# Editing a minibinder against a TfoX family protein

The target is a TfoX family protein from Pseudomonadota. The site is a patch of strands and loops, where aromatic and aliphatic side chains lie among arginines and lysines.

Target sequence: MDREGLEELFAPFGPVSLRRVFSGHGVYADDLCFALALRGEVFIKTDAETRAEFVAAGSRPFVYSARGREVTVGSYWRLVASAYDDEDELRRWSALGLAAARRAATAKAAKAKKTKAKSAKSQPAKATKRSTRVRPAAGSPAKPRRRR

The starting binder is a helical protein of 83 residues: QSEEEAEAEVEKILRMLKRMLEAVKSSDELSEEQKELLTYMIKELYYMVKRASERERRENLKEFISNLEFIEEIFEAFKAANQ

Predicted structure:
Amino acid sequence: MDREGLEELFAPFGPVSLRRVFSGHGVYADDLCFALALRGEVFIKTDAETRAEFVAAGSRPFVYSARGREVTVGSYWRLVASAYDDEDELRRWSALGLAAARRAATAKAAKAKKTKAKSAKSQPAKATKRSTRVRPAAGSPAKPRRRR
Amino acid sequence: QSEEEAEAEVEKILRMLKRMLEAVKSSDELSEEQKELLTYMIKELYYMVKRASERERRENLKEFISNLEFIEEIFEAFKAANQ
Repeated sequence: MDREGLEELFAPFGPVSLRRVFSGHGVYADDLCFALALRGEVFIKTDAETRAEFVAAGSRPFVYSARGREVTVGSYWRLVASAYDDEDELRRWSALGLAAARRAATAKAAKAKKTKAKSAKSQPAKATKRSTRVRPAAGSPAKPRRRR
Repeated sequence: QSEEEAEAEVEKILRMLKRMLEAVKSSDELSEEQKELLTYMIKELYYMVKRASERERRENLKEFISNLEFIEEIFEAFKAANQ
């Protein structure tokens, strides 16, 4: 699905921005990636709070393939077919995705704060520290909050 | 100034990719196949950023960050699989 198709698909949910991610697109709301679009399929950000709904709907986790290798990316699950033809379904699944993305950003921010406090506590003359970028330390997504 | 900010962020991204590549190469926890995929992705992004013109760096900075986040998702997926 091209950029225009993705913008049309997500229009019922609200304004989204698209960013190229390797051979596909990341779909963003509030500067958070809540969906991925690759090879004509859409995958929604998923976490422990929402996974059961995706399972019940007959979805499956995203499998990324490159260079003859596959990896199951359990943080994204396939958008159910009904969402392509039903605006209420599209809104519902997108809202679940954005909620999961917000929880991930909050967890990343909390972990960065804990790491900073731990580094300050263990700082004699030679502090162990994270020269953190704005990026996930240990697998948190980027957050809209500042990182100092 | 916006050019200077984009260049600073680009340099930060390049440093993070180099550190990530070194961590992947030295890992005792990743399989050789997992290392190969992560190395491929890291190098692809590294050269995409390095080859970008000054204009492309300003215009595509968010996309560079998004690609880095995606590589981090793959890294997390491998860690989950290896537990």

Nothing here is measured in a lab: all structures and outcomes are computed. Each step applies script-chosen edits to the working design, the best so far.

## Step 1: M16K, S66A, A77S

Problem: Binder Ser66 touches target Arg19 and hydrogen-bonds to Tyr28. Binder Ala77 meets target Val73, while Met16 has no steady partner. Do these edits disrupt association?

Solution: No, predicted association is about the same, and the working design stays. Ala66 loses the hydrogen bond but keeps both neighbours, so the hydroxyl seems dispensable.

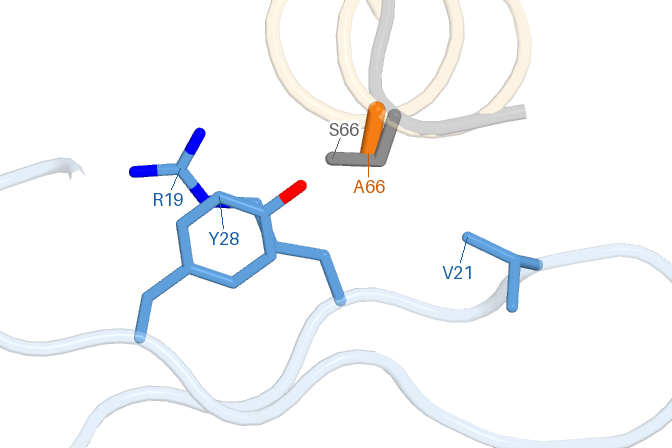
S66A beside target Arg19, Val21 and Tyr28, with the old side chain gray, the new one orange and target residues blue. Here and below, any dashes link polar atoms that lie close in one sampled model; the description keeps to bonds found in a majority of the models.

## Step 2: F70L, E72Y, A77L

Problem: Binder Phe70 nestles among target Val21, Phe22, Leu36, Phe62 and Tyr64. Binder Ala77 touches target Val73, and Glu72 is free. Do these edits bring stronger binding?

Solution: No, predicted binding weakens greatly, with no reliable placement. Leucine may underfill the ring's hydrophobic pocket, though the other edits could contribute.

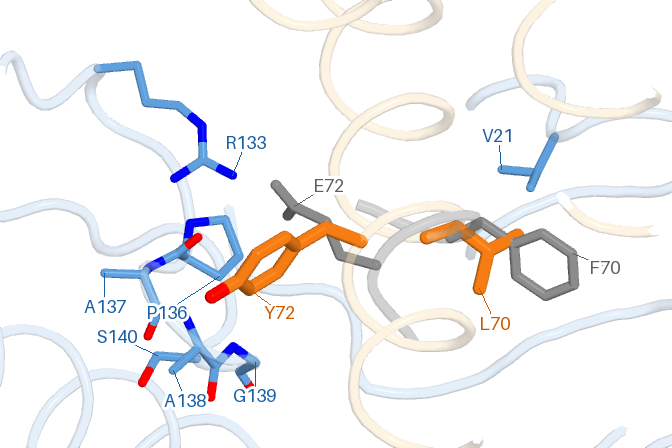
F70L and E72Y overlaid on the earlier pose, with target Val21, Arg133 and Pro136.

## Step 3: E33L, E72D, E76R

Problem: Binder Glu33 forms a salt bridge with target Arg69, while the binder's Glu72 and Glu76 lack steady partners. Would these edits strengthen the grip?

Solution: No, the modelled grip is far weaker. Leu33 cannot make the bridge, and the new Arg76 sits near target Lys108 and Lys111, where repulsion is likely.

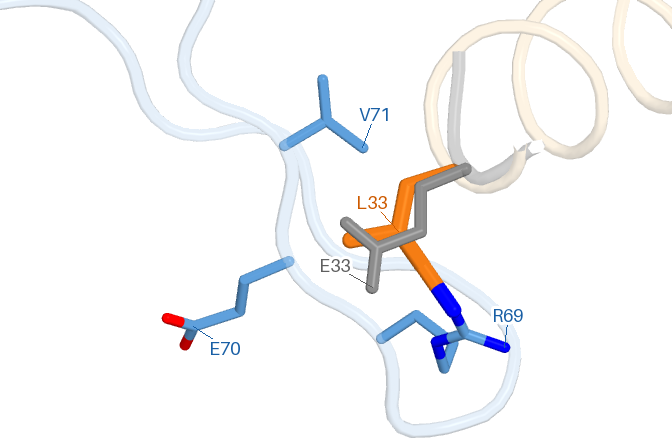
E33L near target Arg69, Glu70 and Val71, with the old binder overlaid on the new pose.

## Step 4: L37I, S66L, F70E

Problem: Binder Leu37 rests on target Tyr64, Ser66 on target Arg19 and Tyr28, and Phe70 in the pocket. What is the net effect of these edits?

Solution: A large predicted loss, leaving the binder's position uncertain. Burying glutamate among hydrophobic residues is probably costly, and Leu66 may crowd its neighbours.

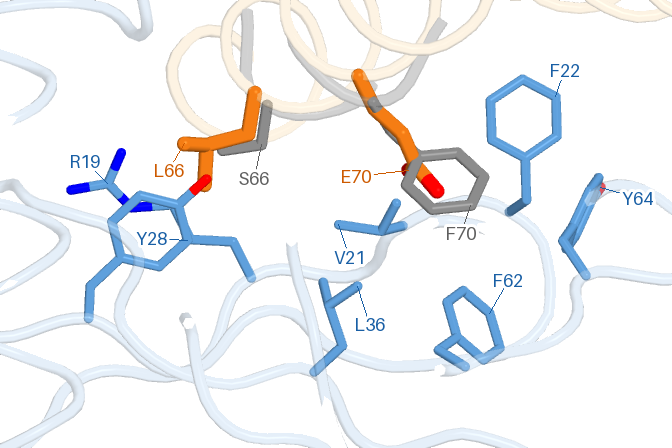
F70E and S66L overlaid on the earlier pose, with target Arg19, Phe22, Tyr28 and Tyr64.

## Step 5: E63S, S66A, I74V

Problem: Binder Glu63 grazes target Arg19 and Arg20, Ser66 bonds to target Tyr28, and Ile74 leans on target Tyr64. Will these edits let the binder engage more strongly?

Solution: Yes, more strongly in the prediction, and this becomes the working design. Ser63 hydrogen-bonds to the backbone of target Arg20, and Val74 meets target Val71. Shorter side chains may seat the third helix better, even as binder Glu33 loses its salt bridge. No single edit can take the credit.

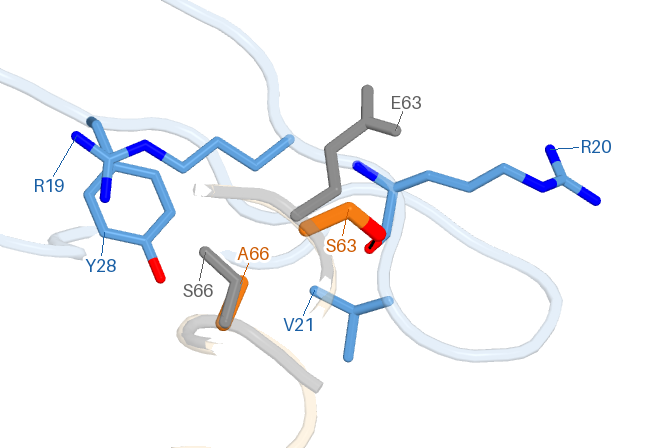
S66A and E63S beside target Arg19, Arg20, Val21 and Tyr28.

## Step 6: L37W, K62Y, N67L

Problem: Binder Leu37 now touches target Ala66, and Lys62 lies against target Arg19. Binder Asn67 hydrogen-bonds to the target backbone at Arg20 and Phe22. Does this variant outperform the working design?

Solution: No, it is predicted to underperform badly and has no dependable pose. Leu67's side chain cannot make those bonds, and Trp37 may be too bulky.

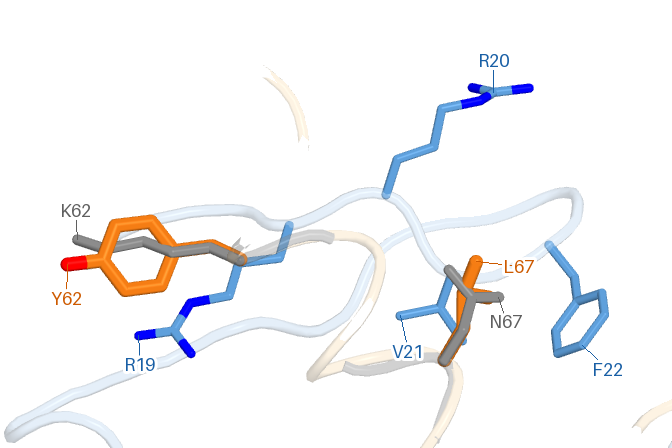
N67L and K62Y overlaid on the earlier pose, with target Arg19, Arg20 and Phe22.

## Step 7: E44D, E69R, E73Y

Problem: Binder Glu44 brushes target Phe22, and Glu69 bonds to target Tyr28. Binder Glu73 pairs with target Lys45 and bonds to Ser75. Do these edits disrupt association?

Solution: Yes, severely: the model cannot place the binder with confidence. Trading two acids for arginine and tyrosine probably suits this basic surface poorly.

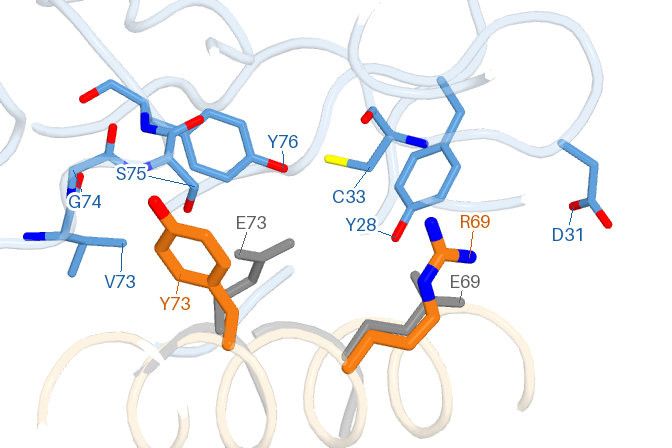
E73Y and E69R overlaid on the earlier pose, with target Tyr28, Ser75 and Tyr76.

## Step 8: A66I, E69L, A77V

Problem: Binder Ala66 and Glu69 both meet target Tyr28, while Ala77 skims target Val71 to Val73. Do these edits bring stronger binding?

Solution: No, predicted binding falls sharply and the pose is unresolved. Branched Ile66 may not fit where alanine does, and Leu69 offers no hydrogen bond.

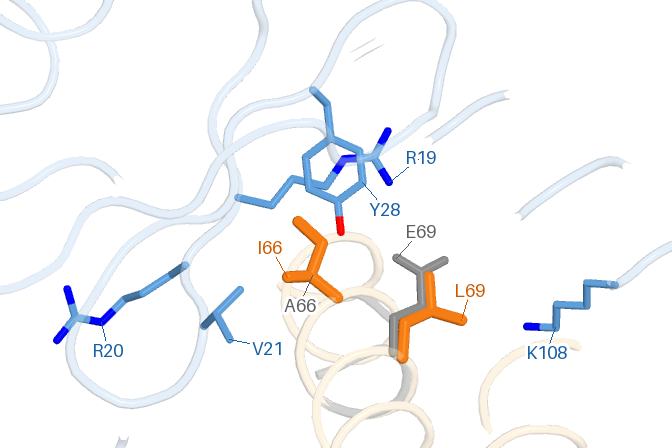
A66I and E69L overlaid on the earlier pose, with target Arg19, Tyr28 and Lys108.

## Step 9: N67W, E73Q, V74E

Problem: Binder Asn67 holds the target backbone, Glu73 pairs with target Lys45, and Val74 touches target Val71. Would these edits strengthen the grip?

Solution: No, the predicted grip weakens greatly, and the binder shifts. Trp67 keeps only the bond to target Arg20, Gln73 reduces the salt bridge to a hydrogen bond, and Glu74 turns to target Ser75. The new contacts apparently cannot replace the old.

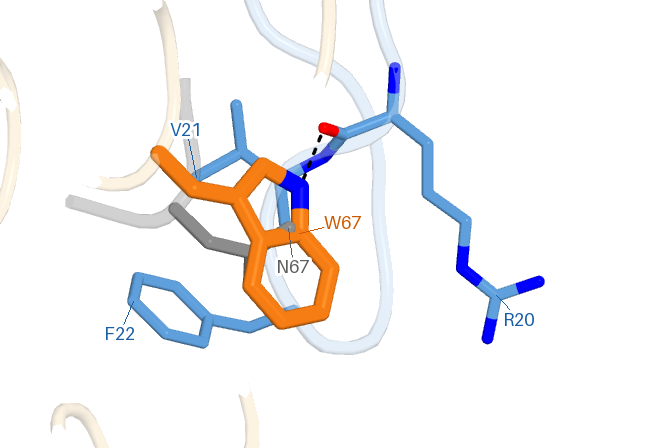
N67W beside target Arg20, Val21 and Phe22.

## Step 10: Y40W, E44V, F70Y

Problem: Binder Tyr40 lies on target Arg67, Glu44 brushes target Phe22, and Phe70 fills the pocket. What is the net effect of these edits?

Solution: A large computed loss, without a trustworthy pose. One suspect is Tyr70, whose hydroxyl would enter hydrophobic surroundings.

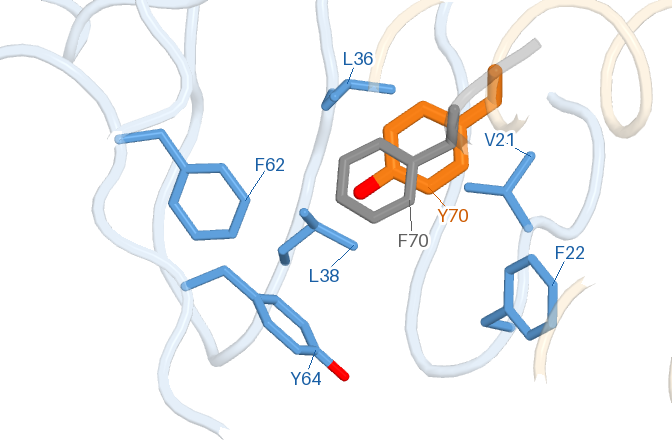
F70Y with target Val21, Phe22, Leu36, Phe62 and Tyr64.

## Step 11: E33D, E44I, E69N

Problem: Binder Glu33 touches target Arg69, Glu44 grazes target Phe22, and Glu69 bonds to target Tyr28. Will these edits let the binder engage more strongly?

Solution: No, far less strongly in the model. Asp33 bridges to target Arg69, Ile44 meets target Phe22 and Asn69 bonds to target Lys108. But the binder moves and its Phe70 leaves target Tyr64, which may outweigh those additions.

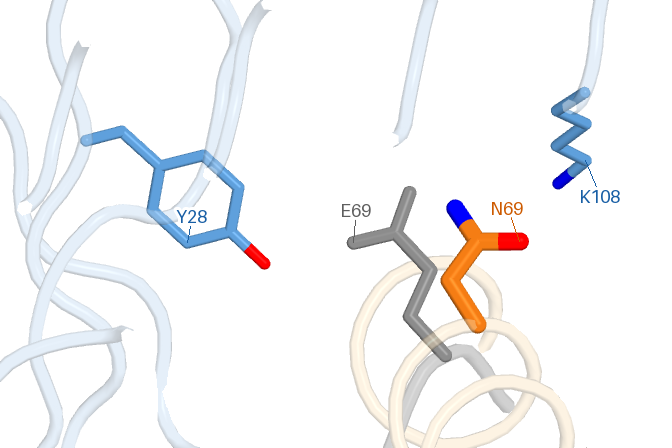
E69N with target Tyr28 and Lys108.

## Step 12: K50A, N67T, E76D

Problem: Binder Asn67 bonds to the target backbone at Arg20 and Phe22, while binder Lys50 and Glu76 have no steady contacts. Does this variant outperform the working design?

Solution: Yes, it is predicted to, and all three edits carry forward. Thr67 keeps the Arg20 bond and still rests on Phe22, while Ala50 and Asp76 remain free. The contacts do not explain the gain.

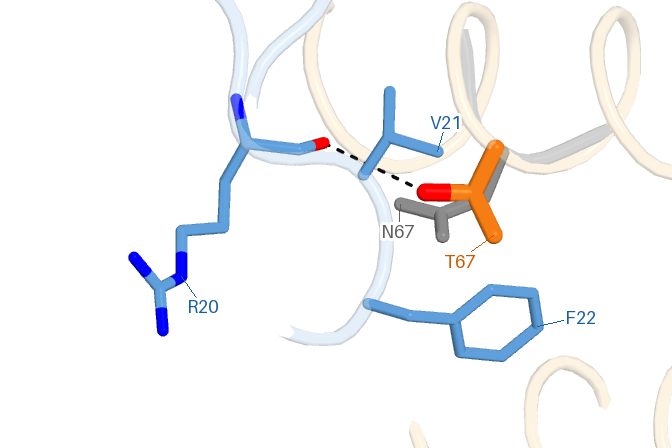
N67T beside target Arg20, Val21 and Phe22, with the old binder overlaid on the new pose.

## Step 13: E36I, L37V, A77D

Problem: Binder Glu36 now forms a salt bridge with target Arg69, and Leu37 touches target Ala66, Arg69 and Val71. Binder Ala77 skims target Val71 to Val73. Do these edits disrupt association?

Solution: No, predicted association holds about level, so the working design stays. Ile36 lies against target Arg69, Val37 meets target Tyr64 and Val71, and Asp77 bonds to target Gly74 and Ser75. These may offset losing the salt bridge and binder Glu69's bond to target Tyr28.

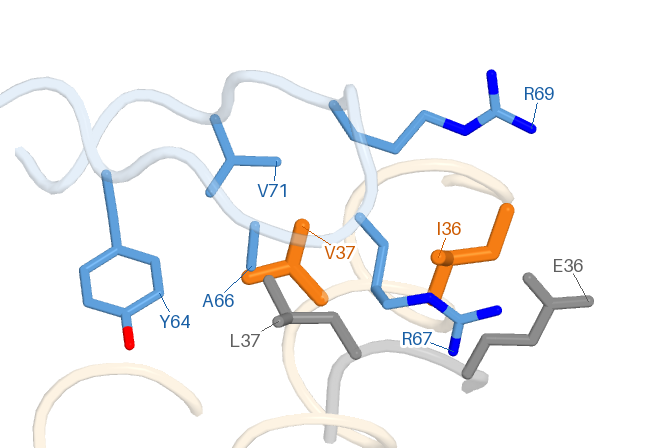
L37V and E36I with target Tyr64, Arg69 and Val71.

## Step 14: E36I, Y40I, M48E

Problem: Binder Glu36 pairs with target Arg69, Tyr40 covers target Ala66 and Arg67, and Met48 is free. Do these edits bring stronger binding?

Solution: No, predicted binding weakens and the pose shifts, despite a salt bridge from Glu48 to target Arg20. Ile36 again has no bridge, and Ile40 reaches only target Arg67, suggesting a broad ring serves better there.

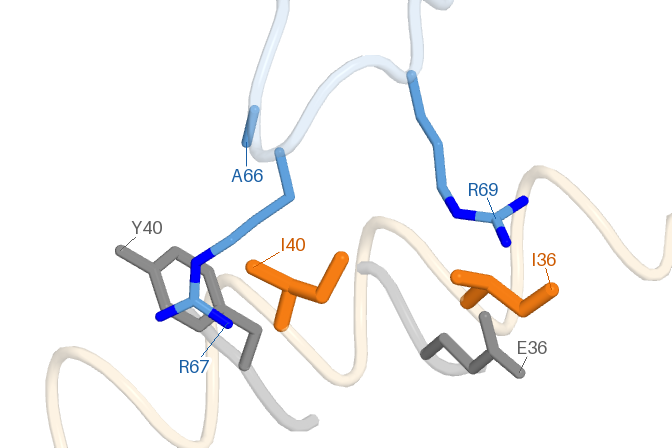
Y40I and E36I with target Ala66, Arg67 and Arg69.

## Step 15: K18R, L37V, A77D

Problem: Binder Lys18 has no steady partner, Leu37 touches target Ala66, Arg69 and Val71, and Ala77 skims target Val73. Would these edits strengthen the grip?

Solution: No, predicted binding stays roughly where it was, and the edits are dropped. The pose shifts, with Val37 and Asp77 repeating their step 13 contacts. Binder Lys62 and Glu69 lose theirs, so gains and losses may cancel.

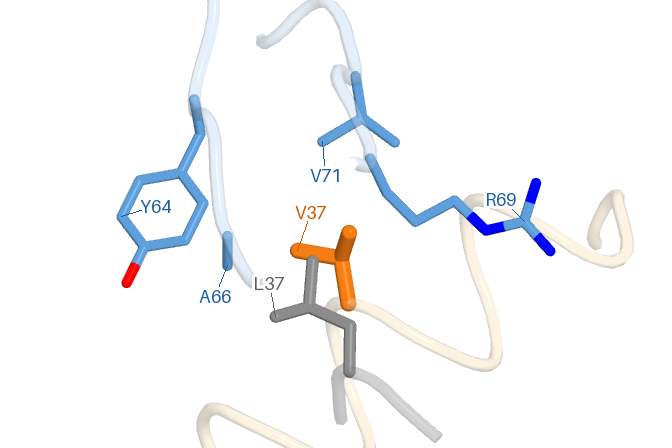
L37V with target Tyr64, Ala66, Arg69 and Val71.

## Step 16: E33V, E36I, A77D

Problem: Binder Glu33 and Glu36 both meet target Arg69, and Ala77 skims target Val73. What is the net effect of these edits?

Solution: Essentially none is predicted, and the working design stands. Val33 and Ile36 both lie against target Arg69, while Asp77 again bonds to target Gly74 and Ser75. With Asp77 present, nonpolar contact with that arginine seems sufficient.

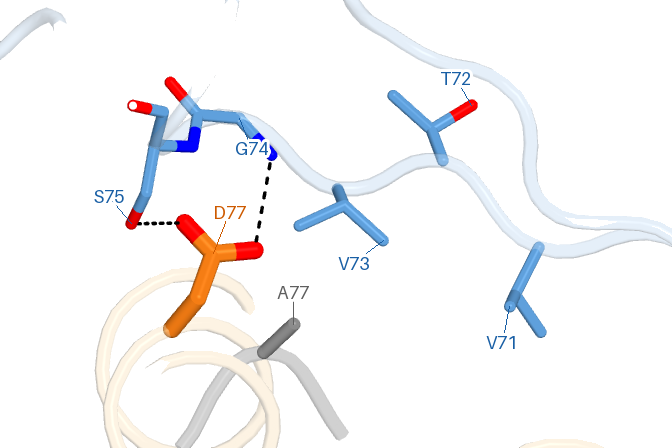
A77D with target Val73, Gly74 and Ser75.

## Step 17: E33D, M41F, F70Y

Problem: Binder Glu33 touches target Arg69, while Met41 and Phe70 share target Phe22 and Tyr64. Will these edits let the binder engage more strongly?

Solution: No, far less strongly by prediction, with no convincing placement. Tyr70 again accompanies a collapse, though rigid Phe41 could also crowd this aromatic cluster.

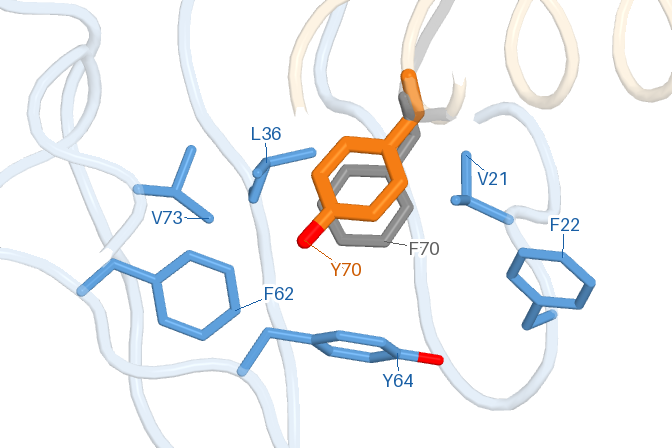
F70Y overlaid on the earlier pose, with target Phe22, Leu36, Phe62 and Tyr64.

## Step 18: E4M, R15Y, Y40W

Problem: Binder Glu4 and Arg15, on the first helix, have no steady target contacts. Binder Tyr40 covers target Ala66 and Arg67. Does this variant outperform the working design?

Solution: No, predicted performance is on par, so it is not kept. Trp40 retains both contacts despite a shifted pose. The loss in step 10 therefore more likely involves E44V or F70Y.

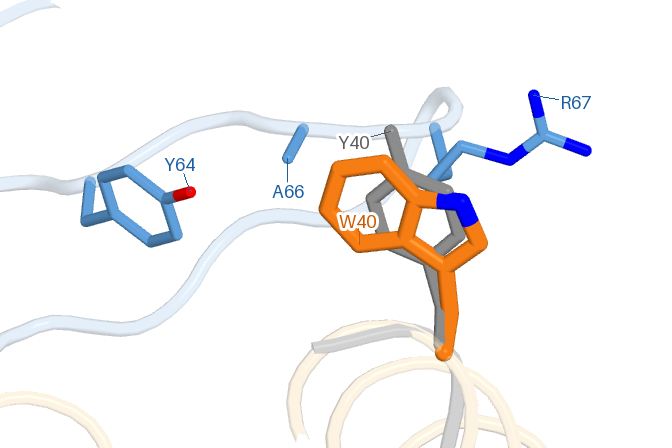
Y40W with target Tyr64, Ala66 and Arg67.

## Step 19: E4T, E36N, Y40R

Problem: Binder Glu4 is free, Glu36 pairs with target Arg69, and Tyr40 covers target Ala66 and Arg67. Do these edits disrupt association?

Solution: Yes, predicted association suffers greatly. The binder shifts, and neither Asn36 nor Arg40 holds a steady contact. Removing an acid and adding a positive charge probably repels the two target arginines.

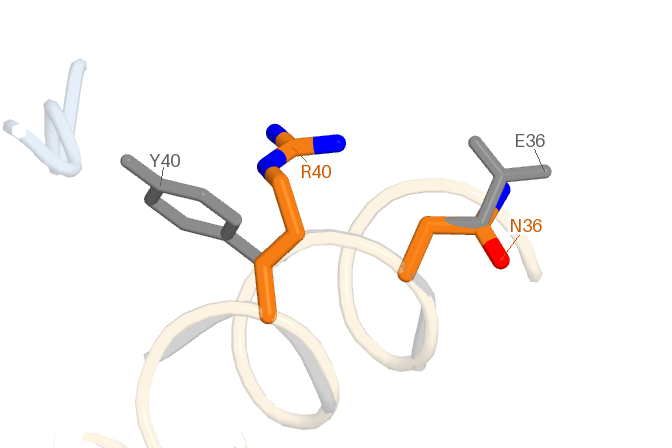
Y40R and E36N, with the old binder overlaid on the new pose and no target residue close enough to draw.

## What this target wants

The best design comes from step 12 and carries K50A, E63S, S66A, N67T, I74V and E76D. Its modelled interface is confident, and its predicted binding is far better than the start's.

Final sequence: QSEEEAEAEVEKILRMLKRMLEAVKSSDELSEEQKELLTYMIKELYYMVARASERERRENLKSFIATLEFIEEVFDAFKAANQ

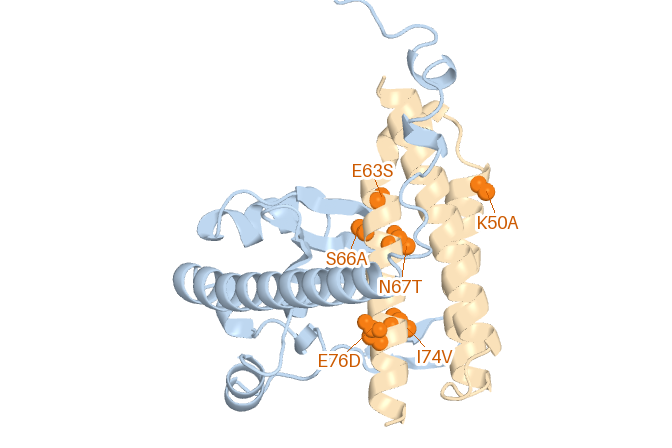
The final complex, with the target pale blue, the binder pale orange and side chains changed from the start as orange spheres.

The predictions favor a hydrophobic centre built on binder Phe70. Every variant replacing it fares far worse, though always alongside other edits. Around it, binder Met41 and Ile71 meet target Phe22, while Leu37, Val74 and Phe78 meet target Val71.

Along the target's Arg19 to Phe22 stretch, the predictions favor small side chains: binder Ala66 for fit, and Ser63 and Thr67 for backbone hydrogen bonds. Binder position 40 does best with an aromatic ring, either tyrosine or tryptophan.

At the rim, the favored design uses acids. Binder Glu36, Glu72 and Glu73 pair with target Arg69, Lys108 and Lys45, respectively, and Glu69 bonds to target Tyr28. Positions 33 and 36 can also be nonpolar when Asp77 is present.

The predictions argue against polar groups in the central pocket, bulk at binder positions 66 and 67, and new arginines facing the target's positive charges.